The target is the DUF1795 domain-containing protein from *Variovorax paradoxus*, shown here as the chain used for design.

Target sequence: MKLEHGVTINMPVDWIPSNSAGRQAMLGKMMSTSGDAERIARGESTTTTLLARHVGPQPFGTSVRIVSQPHNASEINITTVTEDDLRAYSKQAETLMSNTLRSLNMELLKLSPLRRVKLAGRPALFSEAVETTPRGNLYVRQYIVATSDHNFRVTFHMQDSERATWMPMVELMERSIKLAD

The binder is a 64-residue minibinder, built mainly from two helices.

Starting binder sequence: MSEEEKELIELYKKAVKALKKSMDEVEKKFKDLSDSPNYKTLIKGLYSFDKRVLDVVEDMMEYL

Backbone model:
């Protein structure tokens, strides 16, 4: 599957991009009722390049999302950020995410420190999380990876109790991601 | 509009407010480092992590 900004990913047959007219109407309502506060919170020029979900029996939270954002390549250098910087970022991320989730009557049960991995043959930052929601506990895998022109967040999530079911497909998708410069 | 849809819209509004509060808190904490190139990178990185909370609420609406 070819996406904007030179991203490709192999989608399993039972995973479909979100493109429902009803969902688009709902997202429009959310944007309209959120007003200026939502735009400020999203104040960067971000684009959801992919949102896809599994089509099977309706367990909430089995999805893949790729979000892109233009960047100056000199702003973030994943290969040269120090381990001390990563430790400091991870502590701040855990605190901020815990506070944000608690404001929503949710809890951050676990957040792994950011660590260096490879994605699409490139240096990437990776973290795992488990968080509560009204619809069950989510296991989340998140990558931050860049090309010369864009930053990408690649996020997989699934019900925490269903990891064994979804991880084989998620690993295939992760290994299939390619980024072109 | 269903009661479940109304609940998710209100949750989304709360998430936007919480993210703005997080932004203000981070900026206060790193105010003395505002001239550093690392400050802008740190702020953007922290926002990227915290912003995922909106994605969770949006994904809940996919299953209504």
């Amino acid at each position: 599957m070819k996406l904007e900004h030179g991203v490709t990913i192999n989608m399993p047959v039972d995973w479909i991009p979100s493109n429902s007219a009803g969902r688009q109407a709902m997202l429009g309502k959310m944007m309209s009722t959120s007003g200026d506060a939502e735009r400020i919170a999203r104040g960067e020029s971000t684009t959801t390049t992919l949102l896809a979900r599994h089509v099977g029996p309706q367990p909430f939270g089995t999805s893949v999302r790729i979000v892109s954002q233009p960047h100056n390549a000199s702003e973030i250098n994943i290969t040269t950020v120090t381990e001390d910087d990563l430790r400091a970022y991870s502590k701040q991320a855990e605190t901020l995410m815990s506070n944000t989730l608690r404001s929503l009557n949710m809890e951050l049960l676990k957040l792994s420190p950011l660590r260096r991995v490879k994605l699409a043959g490139r240096p990437a930052l990776f973290s795992e999380a488990v968080e509560t929601t009204p619809r069950g506990n989510l296991y989340v895998r998140q990558y931050i990876v860049a090309t010369s022109d864009h930053n990408f967040r690649v996020t997989f999530h699934m019900q925490d109790s269903e990891r064994a079911t979804w991880m084989p497909m998620v690993e295939l998708m992760e290994r299939s991601i390619k980024l072109a410069d | 509009m269903s009661e479940e849809e109304k609940e998710l819209i209100e949750l989304y509004k709360k998430a936007v407010k919480a993210l703005k509060k997080s932004m203000d808190e981070v900026e206060k904490k790193f105010k003395d480092l505002s001239d550093s190139p690392n400050y802008k990178t740190l702020i953007k990185g922290l926002y990227s992590f915290d912003k995922r909370v909106l994605d969770v609420v949006e994904d809940m609406m996919e299953y209504l």

No binding has been measured for any design here: structures and outcomes alike are computed.

The site on the target combines three kinds of surface. Its helices offer nonpolar side chains, among them A37, A41, L96, M97 and L104, beside polar or charged ones such as E38, R42, D85 and Q92. Its strands add basic residues, R53 and R65, and a mixed patch of E131, L138, V140, Q142, I144 and H157. Its loops contribute F60, I76, N77, P134 and R135.

In the starting model, helix 1 of the binder lays L11 and A15 against the target's L104, and V26 against L96. Helix 2 sets F49 against A93, M97 and L114, pairs D55 with R65, and rests M60 on F60, T133, P134 and R135. Each trial below is compared with the reference, meaning the best design so far.

## Trial 1: N38K and Y63T

Both swaps are on helix 2. In the reference, N38 makes only slight contact with the target's D85 neighbor Y89, while Y63, near the end of the helix, lies against R53, Q58, P59 and F60 and hydrogen-bonds to the backbone of T62.

On this prediction, N38K with Y63T would make binding stronger, and the pair is carried forward as the new reference. K38 now forms a salt bridge with the target's D85. T63 keeps contact with P59 and F60 and gains a hydrogen bond to R135. The new charge pair at K38 probably helps, but the trial cannot divide the credit between the two swaps.

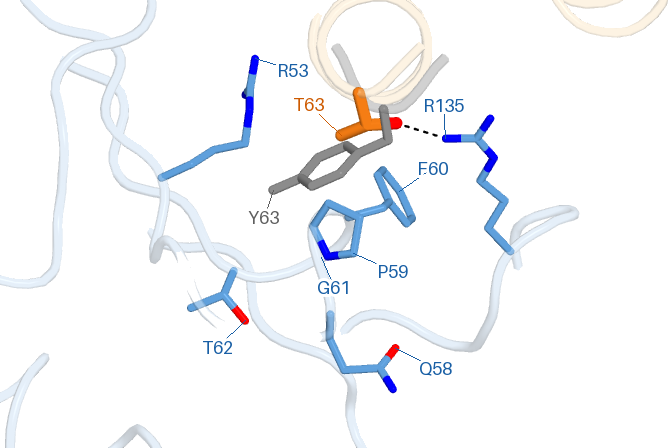
Close-up of Y63T, with the old side chain in gray, the new one in orange and the target's residues, including R53, P59, F60 and R135, in blue. Throughout, dashed lines are the polar contacts of just the one model drawn; a bond that most other predictions lack is treated as absent in the text.

## Trial 2: A15V and E62R

A15 sits on helix 1 against the target's L104. E62, near the end of helix 2, forms salt bridges with R23 and R53 and a hydrogen bond to S18.

Assessed with both swaps, the binder is predicted to underperform the reference by a wide margin, so the reference stands. V15 still meets L104. R62 lies along R23, M26, L51 and R53, with its positive charge close to that of R53. Replacing attraction with repulsion is a likely reason for the loss, though A15V cannot be cleared of a share.

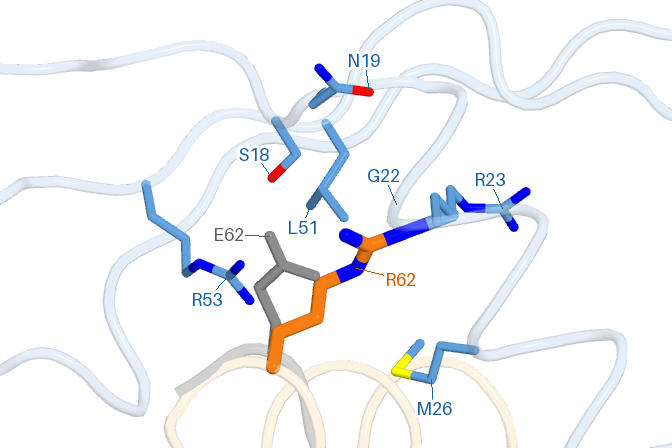
Close-up of E62R, with the target's S18, R23, M26, L51 and R53 among the residues drawn.

## Trial 3: R52Y and M60I

Both positions are on helix 2. R52 forms a salt bridge with the target's E131, hydrogen-bonds to Q142 and rests on V140. M60 covers F60, P134 and R135, and its backbone hydrogen-bonds to R135.

According to the structural model, the two swaps together greatly decrease binding to the target, and the reference is kept. Y52 touches M97, E131, V140 and Q142 and hydrogen-bonds to E131, but has no charge to offer that residue. I60 keeps only F60. The lost charge pair and the reduced cover from residue 60 may both contribute; the trial does not separate them.

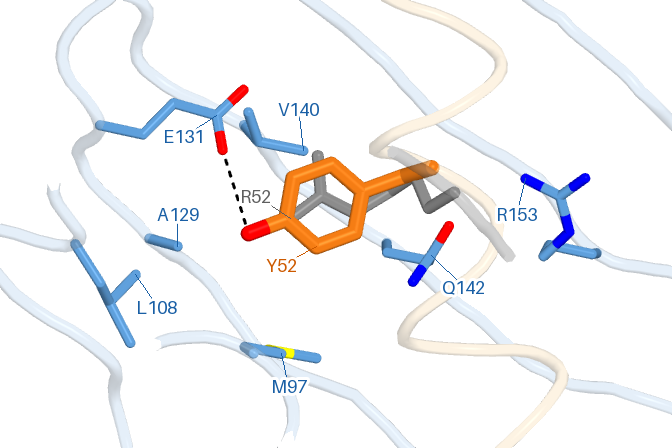
Close-up of R52Y, with the target's M97, E131, V140 and Q142 among the residues drawn.

## Trial 4: V26A and K38G

V26, on helix 1, rests against the target's L96. K38, at the start of helix 2, holds its salt bridge with D85. Both swaps cut the side chain back.

If V26A and K38G are engineered into this binder, the target is expected to find it an essentially unchanged partner. The reference stays in place. A26 has only marginal contact with L96, and G38 has little with T80, V81 or D85. The model therefore suggests that the two lost contacts contribute little on balance, although opposing effects could also cancel.

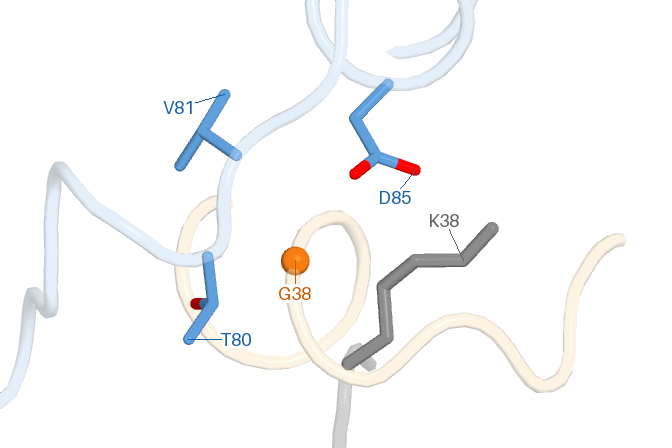
Close-up of K38G, with the target's T80, V81 and D85 drawn.

## Trial 5: F30Y and D50H

F30, on helix 1, has slight contact with the target's Q92. D50, on helix 2, lies against L96 and T100 and hydrogen-bonds to T100.

Of the two, the reference and the F30Y, D50H variant, the predicted better binder of the target is neither; they rank about the same, and the reference is retained. Y30 touches Q92 as lightly as F30 did. H50 keeps the hydrogen bond to T100, adds one to the backbone of L96, and also reaches M97. Histidine, like aspartate, is polar enough to serve T100, which may be why little changes.

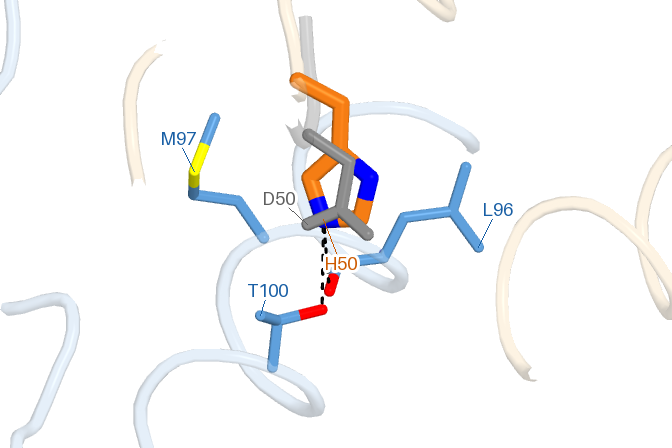
Close-up of D50H, with the target's L96, M97 and T100 drawn.

## Trial 6: L54F and M60V

L54, on helix 2, has no lasting contact with the target in the reference. M60 again covers F60, P134 and R135, with its backbone hydrogen bond to R135.

Swapped into the reference, the L54F and M60V changes are predicted to impair binding to the target severely, and neither is kept. The model finds no placement of this variant that can be trusted, so there are no new contacts to interpret. The contacts cannot say which swap is responsible.

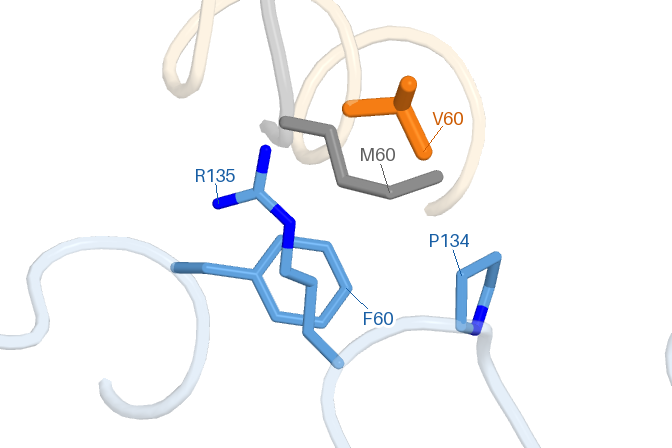
Close-up of M60V, with the target's F60, P134 and R135 drawn.

## Trial 7: E62R and L64R

E62 still bridges the target's R23 and R53 and hydrogen-bonds to S18. L64, the last residue of the binder, only grazes R135.

On this prediction, E62R with L64R would make binding weaker, and the reference remains. R62 keeps the hydrogen bond to S18 and touches R23, but brings its positive charge near R53. R64 makes no more of R135 than L64 did. Like charge at position 62 is again a plausible cause, with L64R as a possible contributor.

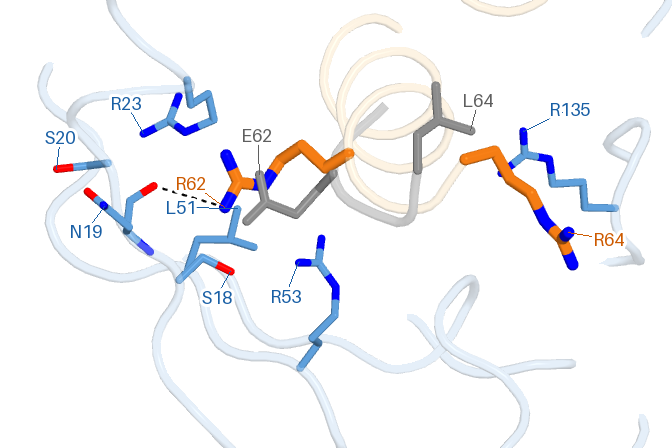
Close-up of E62R and L64R, with the target's S18, R23, R53 and R135 among the residues drawn.

## Trial 8: M60N

This swap tests position 60 alone. M60 lies over the target's F60, P134 and R135, and its backbone hydrogen-bonds to R135.

Assessed with M60N, the binder is predicted to underperform the reference by a wide margin, and the swap is dropped. N60 still touches F60 and hydrogen-bonds to R135, but its contact with P134 is gone. A likely reading is that a short polar side chain is a poor substitute for methionine's larger nonpolar one here.

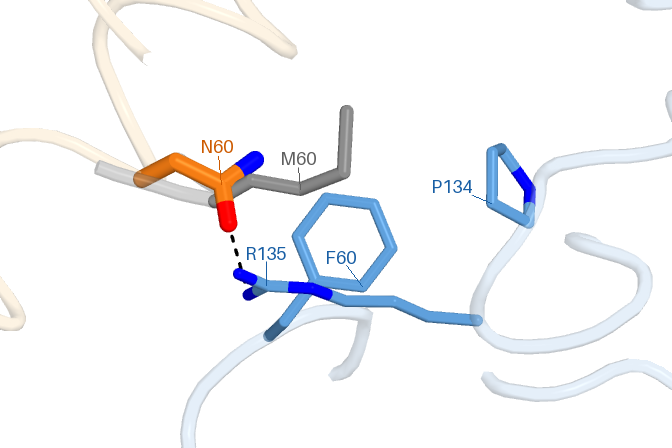
Close-up of M60N, with the target's F60, P134 and R135 drawn.

## Trial 9: E4Q

E4 lies near the start of helix 1, where it forms a salt bridge with the target's R135. The swap removes its charge while nearly keeping its size.

According to the structural model, E4Q leaves binding to the target about unaffected, and the reference does not change. Q4 has no lasting contact with the target. The salt bridge to R135 therefore appears to add little to the predicted binding.

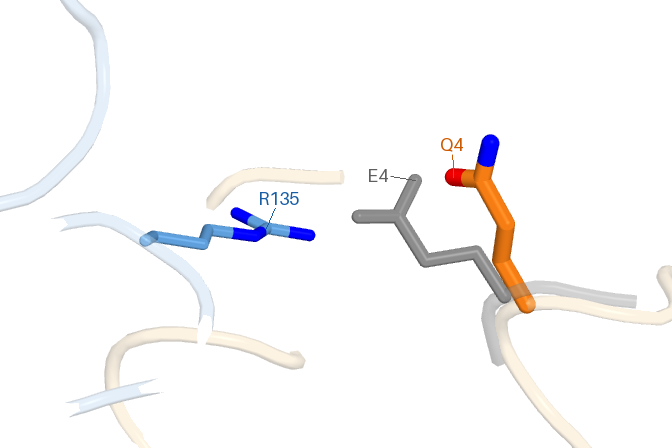
Close-up of E4Q, with the target's R135 drawn.

## Trial 10: R52K and E62A

R52 pairs with the target's E131, hydrogen-bonds to Q142 and rests on V140. E62 pairs with R23 and R53 and hydrogen-bonds to S18. One swap keeps the positive charge; the other removes a negative one.

If R52K and E62A are engineered into this binder, the target is expected to find it a looser partner, so the reference is kept. K52 touches M97 and Q142 but no longer pairs with E131. A62 has only faint contact with R53. Alanine cannot answer the basic residues near position 62, which may explain part of the loss; R52K may account for the rest.

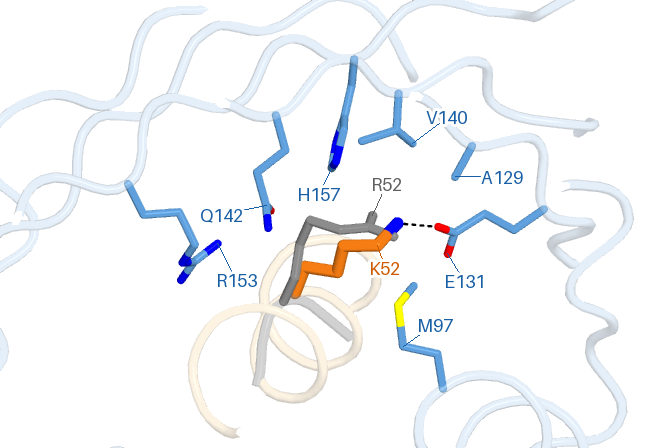
Close-up of R52K, with the target's M97, E131, V140 and Q142 among the residues drawn.

## Trial 11: K44L and R52Q

K44, on helix 2, lies against the target's S74. R52 has the same contacts as before, with E131, V140 and Q142. Both swaps remove a positive charge.

Of the two, the reference and the K44L, R52Q variant, the predicted better binder of the target is the variant, which becomes the new reference. The binder shifts in its modelled position. L44 now meets I144, while Q52 hydrogen-bonds to E131 and H157 and stays against V140. Placing a nonpolar side chain on nonpolar I144 probably helps, but the shift and the second swap leave the credit shared.

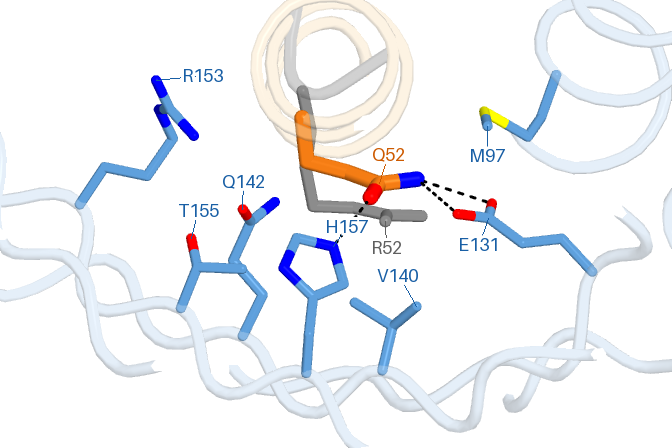
Close-up of R52Q, with the target's E131, V140, Q142 and H157 among the residues drawn.

## Trial 12: Y47K

Y47 is on helix 2 and makes no lasting contact with the target. The swap exchanges an aromatic side chain for a positively charged one.

Swapped into the reference, the Y47K change is predicted to boost binding to the target, and it is carried forward. K47 makes no lasting contact either. Elsewhere, E4 forms a salt bridge with R135 and Y12 a hydrogen bond to R42, while F49 loses contact with E128 and A129. Nothing at position 47 itself explains the gain.

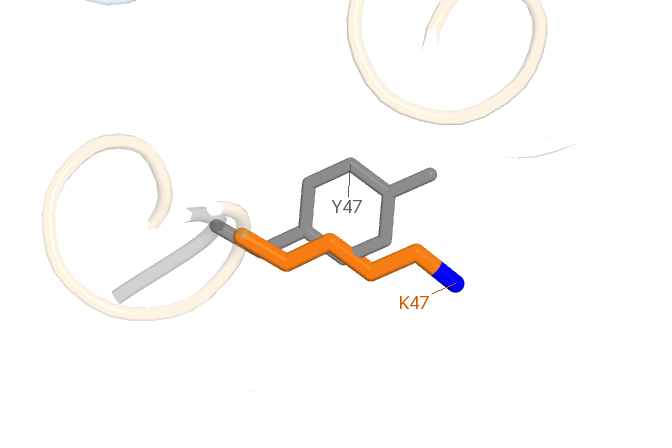
Close-up of Y47K, with no target residue close enough to be drawn.

## Trial 13: T41L and M60N

T41, on helix 2, lies against the target's I76, N77, I78 and V81, and its side chain hydrogen-bonds to the backbone of N77. M60 still covers F60, P134 and R135.

On this prediction, T41L with M60N would make binding much weaker, and the reference holds. L41 reaches A73 and L125 but gives up the hydrogen bond to N77. N60 touches only F60. Since M60N also brought a large predicted loss alone, it may account for much of this one; the effect of T41L remains unclear.

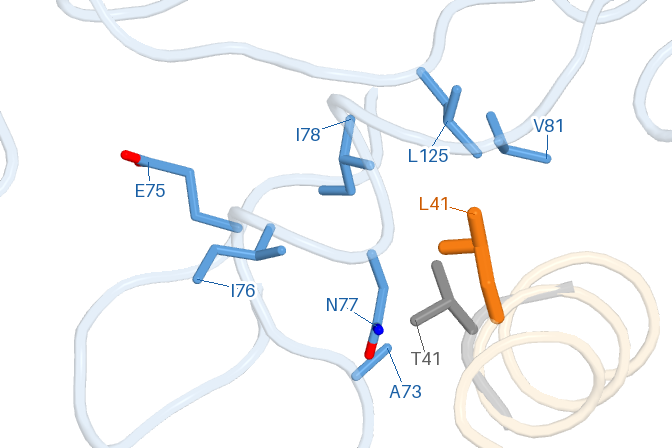
Close-up of T41L, with the target's I76, N77, I78, V81 and L125 among the residues drawn.

## Trial 14: E58Q

E58, on helix 2, forms salt bridges with the target's R42 and R65. The swap keeps a polar side chain of similar size but removes the charge.

Assessed with E58Q, the binder is predicted to perform about like the reference, which is left unchanged. Q58 keeps a hydrogen bond to R42 and loses its link to R65. That bond may partly make up for the missing charge.

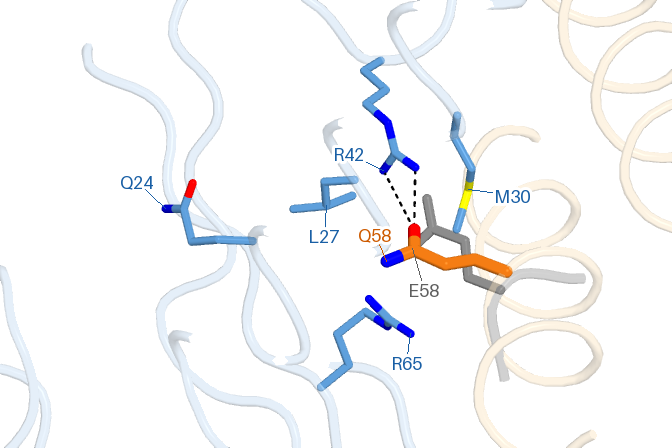
Close-up of E58Q, with the target's R42 and R65 among the residues drawn.

## Trial 15: V56T and D59F

Both swaps are on helix 2. V56 rests on the target's L138 and H157. D59 forms salt bridges with R53 and R65, hydrogen-bonds to S63 and touches F60.

According to the structural model, V56T with D59F decreases binding to the target, and neither swap is kept. T56 hydrogen-bonds to E131 and H157. F59 lies against G61, T62, S63, L138 and H157, but its uncharged ring cannot replace the salt bridges to R53 and R65. That is a likely source of the loss, although this trial alone does not isolate it.

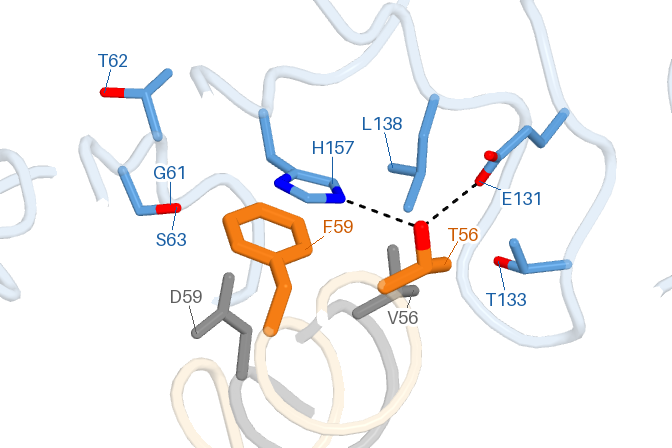
Close-up of D59F and V56T, with the target's S63, E131, L138 and H157 among the residues drawn.

## Trial 16: V56T

Here V56T is made alone, with D59 left in place. V56 again starts against the target's L138 and H157.

If V56T is engineered into this binder, the target is expected to find it much the same partner, and the reference stays. T56 hydrogen-bonds to E131 and keeps contact with L138, which may offset the loss of its contact with H157. Beside Trial 15, this result points to D59F as the main source of the earlier loss, unless the two swaps interact.

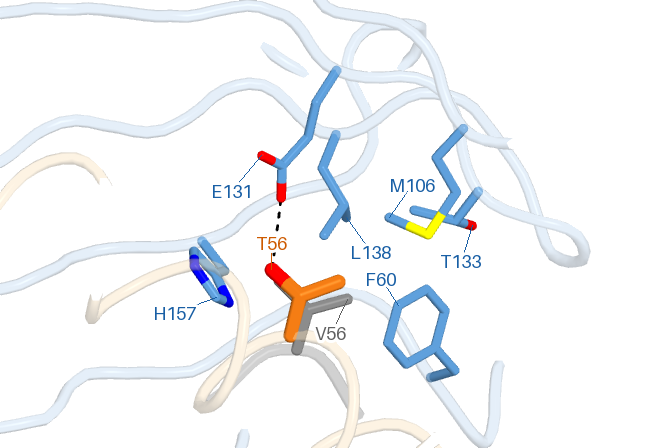
Close-up of V56T, with the target's E131, L138 and H157 among the residues drawn.

## The final design and what the target wants

The overall best is the variant from Trial 12. It carries N38K, K44L, Y47K, R52Q and Y63T, and is predicted to bind far better than the starting design.

Final binder sequence: MSEEEKELIELYKKAVKALKKSMDEVEKKFKDLSDSPKYKTLILGLKSFDKQVLDVVEDMMETL

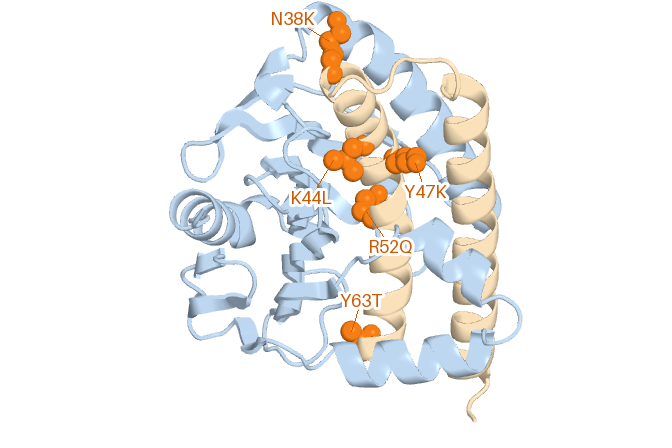
The whole final complex, with the target in pale blue, the binder in pale orange and the side chains that differ from the start as orange spheres.

The predictions favor a binder whose second helix matches the target's surface patch by patch. The clearest requirement is at position 60, where methionine covers F60, P134 and R135. Asparagine alone brings a large predicted loss. Isoleucine and valine also appear only in much weaker variants, but each came with another swap, so their own effects are less certain.

Near the target's R23, R53 and R65, the predictions favor acidic side chains. Every variant that replaces E62 with arginine or alanine is predicted to be weaker, though always with a second swap present. D59 also appears worth keeping, since V56T is neutral without D59F. Positive charge at 62 and an uncharged aromatic ring at 59 are therefore best avoided.

Around E131, V140, Q142 and H157, position 52 seems to suit a polar side chain that can hydrogen-bond. Glutamine belongs to a better pair, while tyrosine and lysine belong to worse ones. Leucine at 44, facing I144, shares the credit with that glutamine. Lysine at 47 is favored on its own evidence, but for reasons the contacts do not show.

Not every charge pair matters equally. E4 and E58 can each become glutamine with little predicted change, and K38 can become glycine alongside V26A at no clear cost. A salt bridge in the model is thus a reason to test a position, not proof that it carries the binding.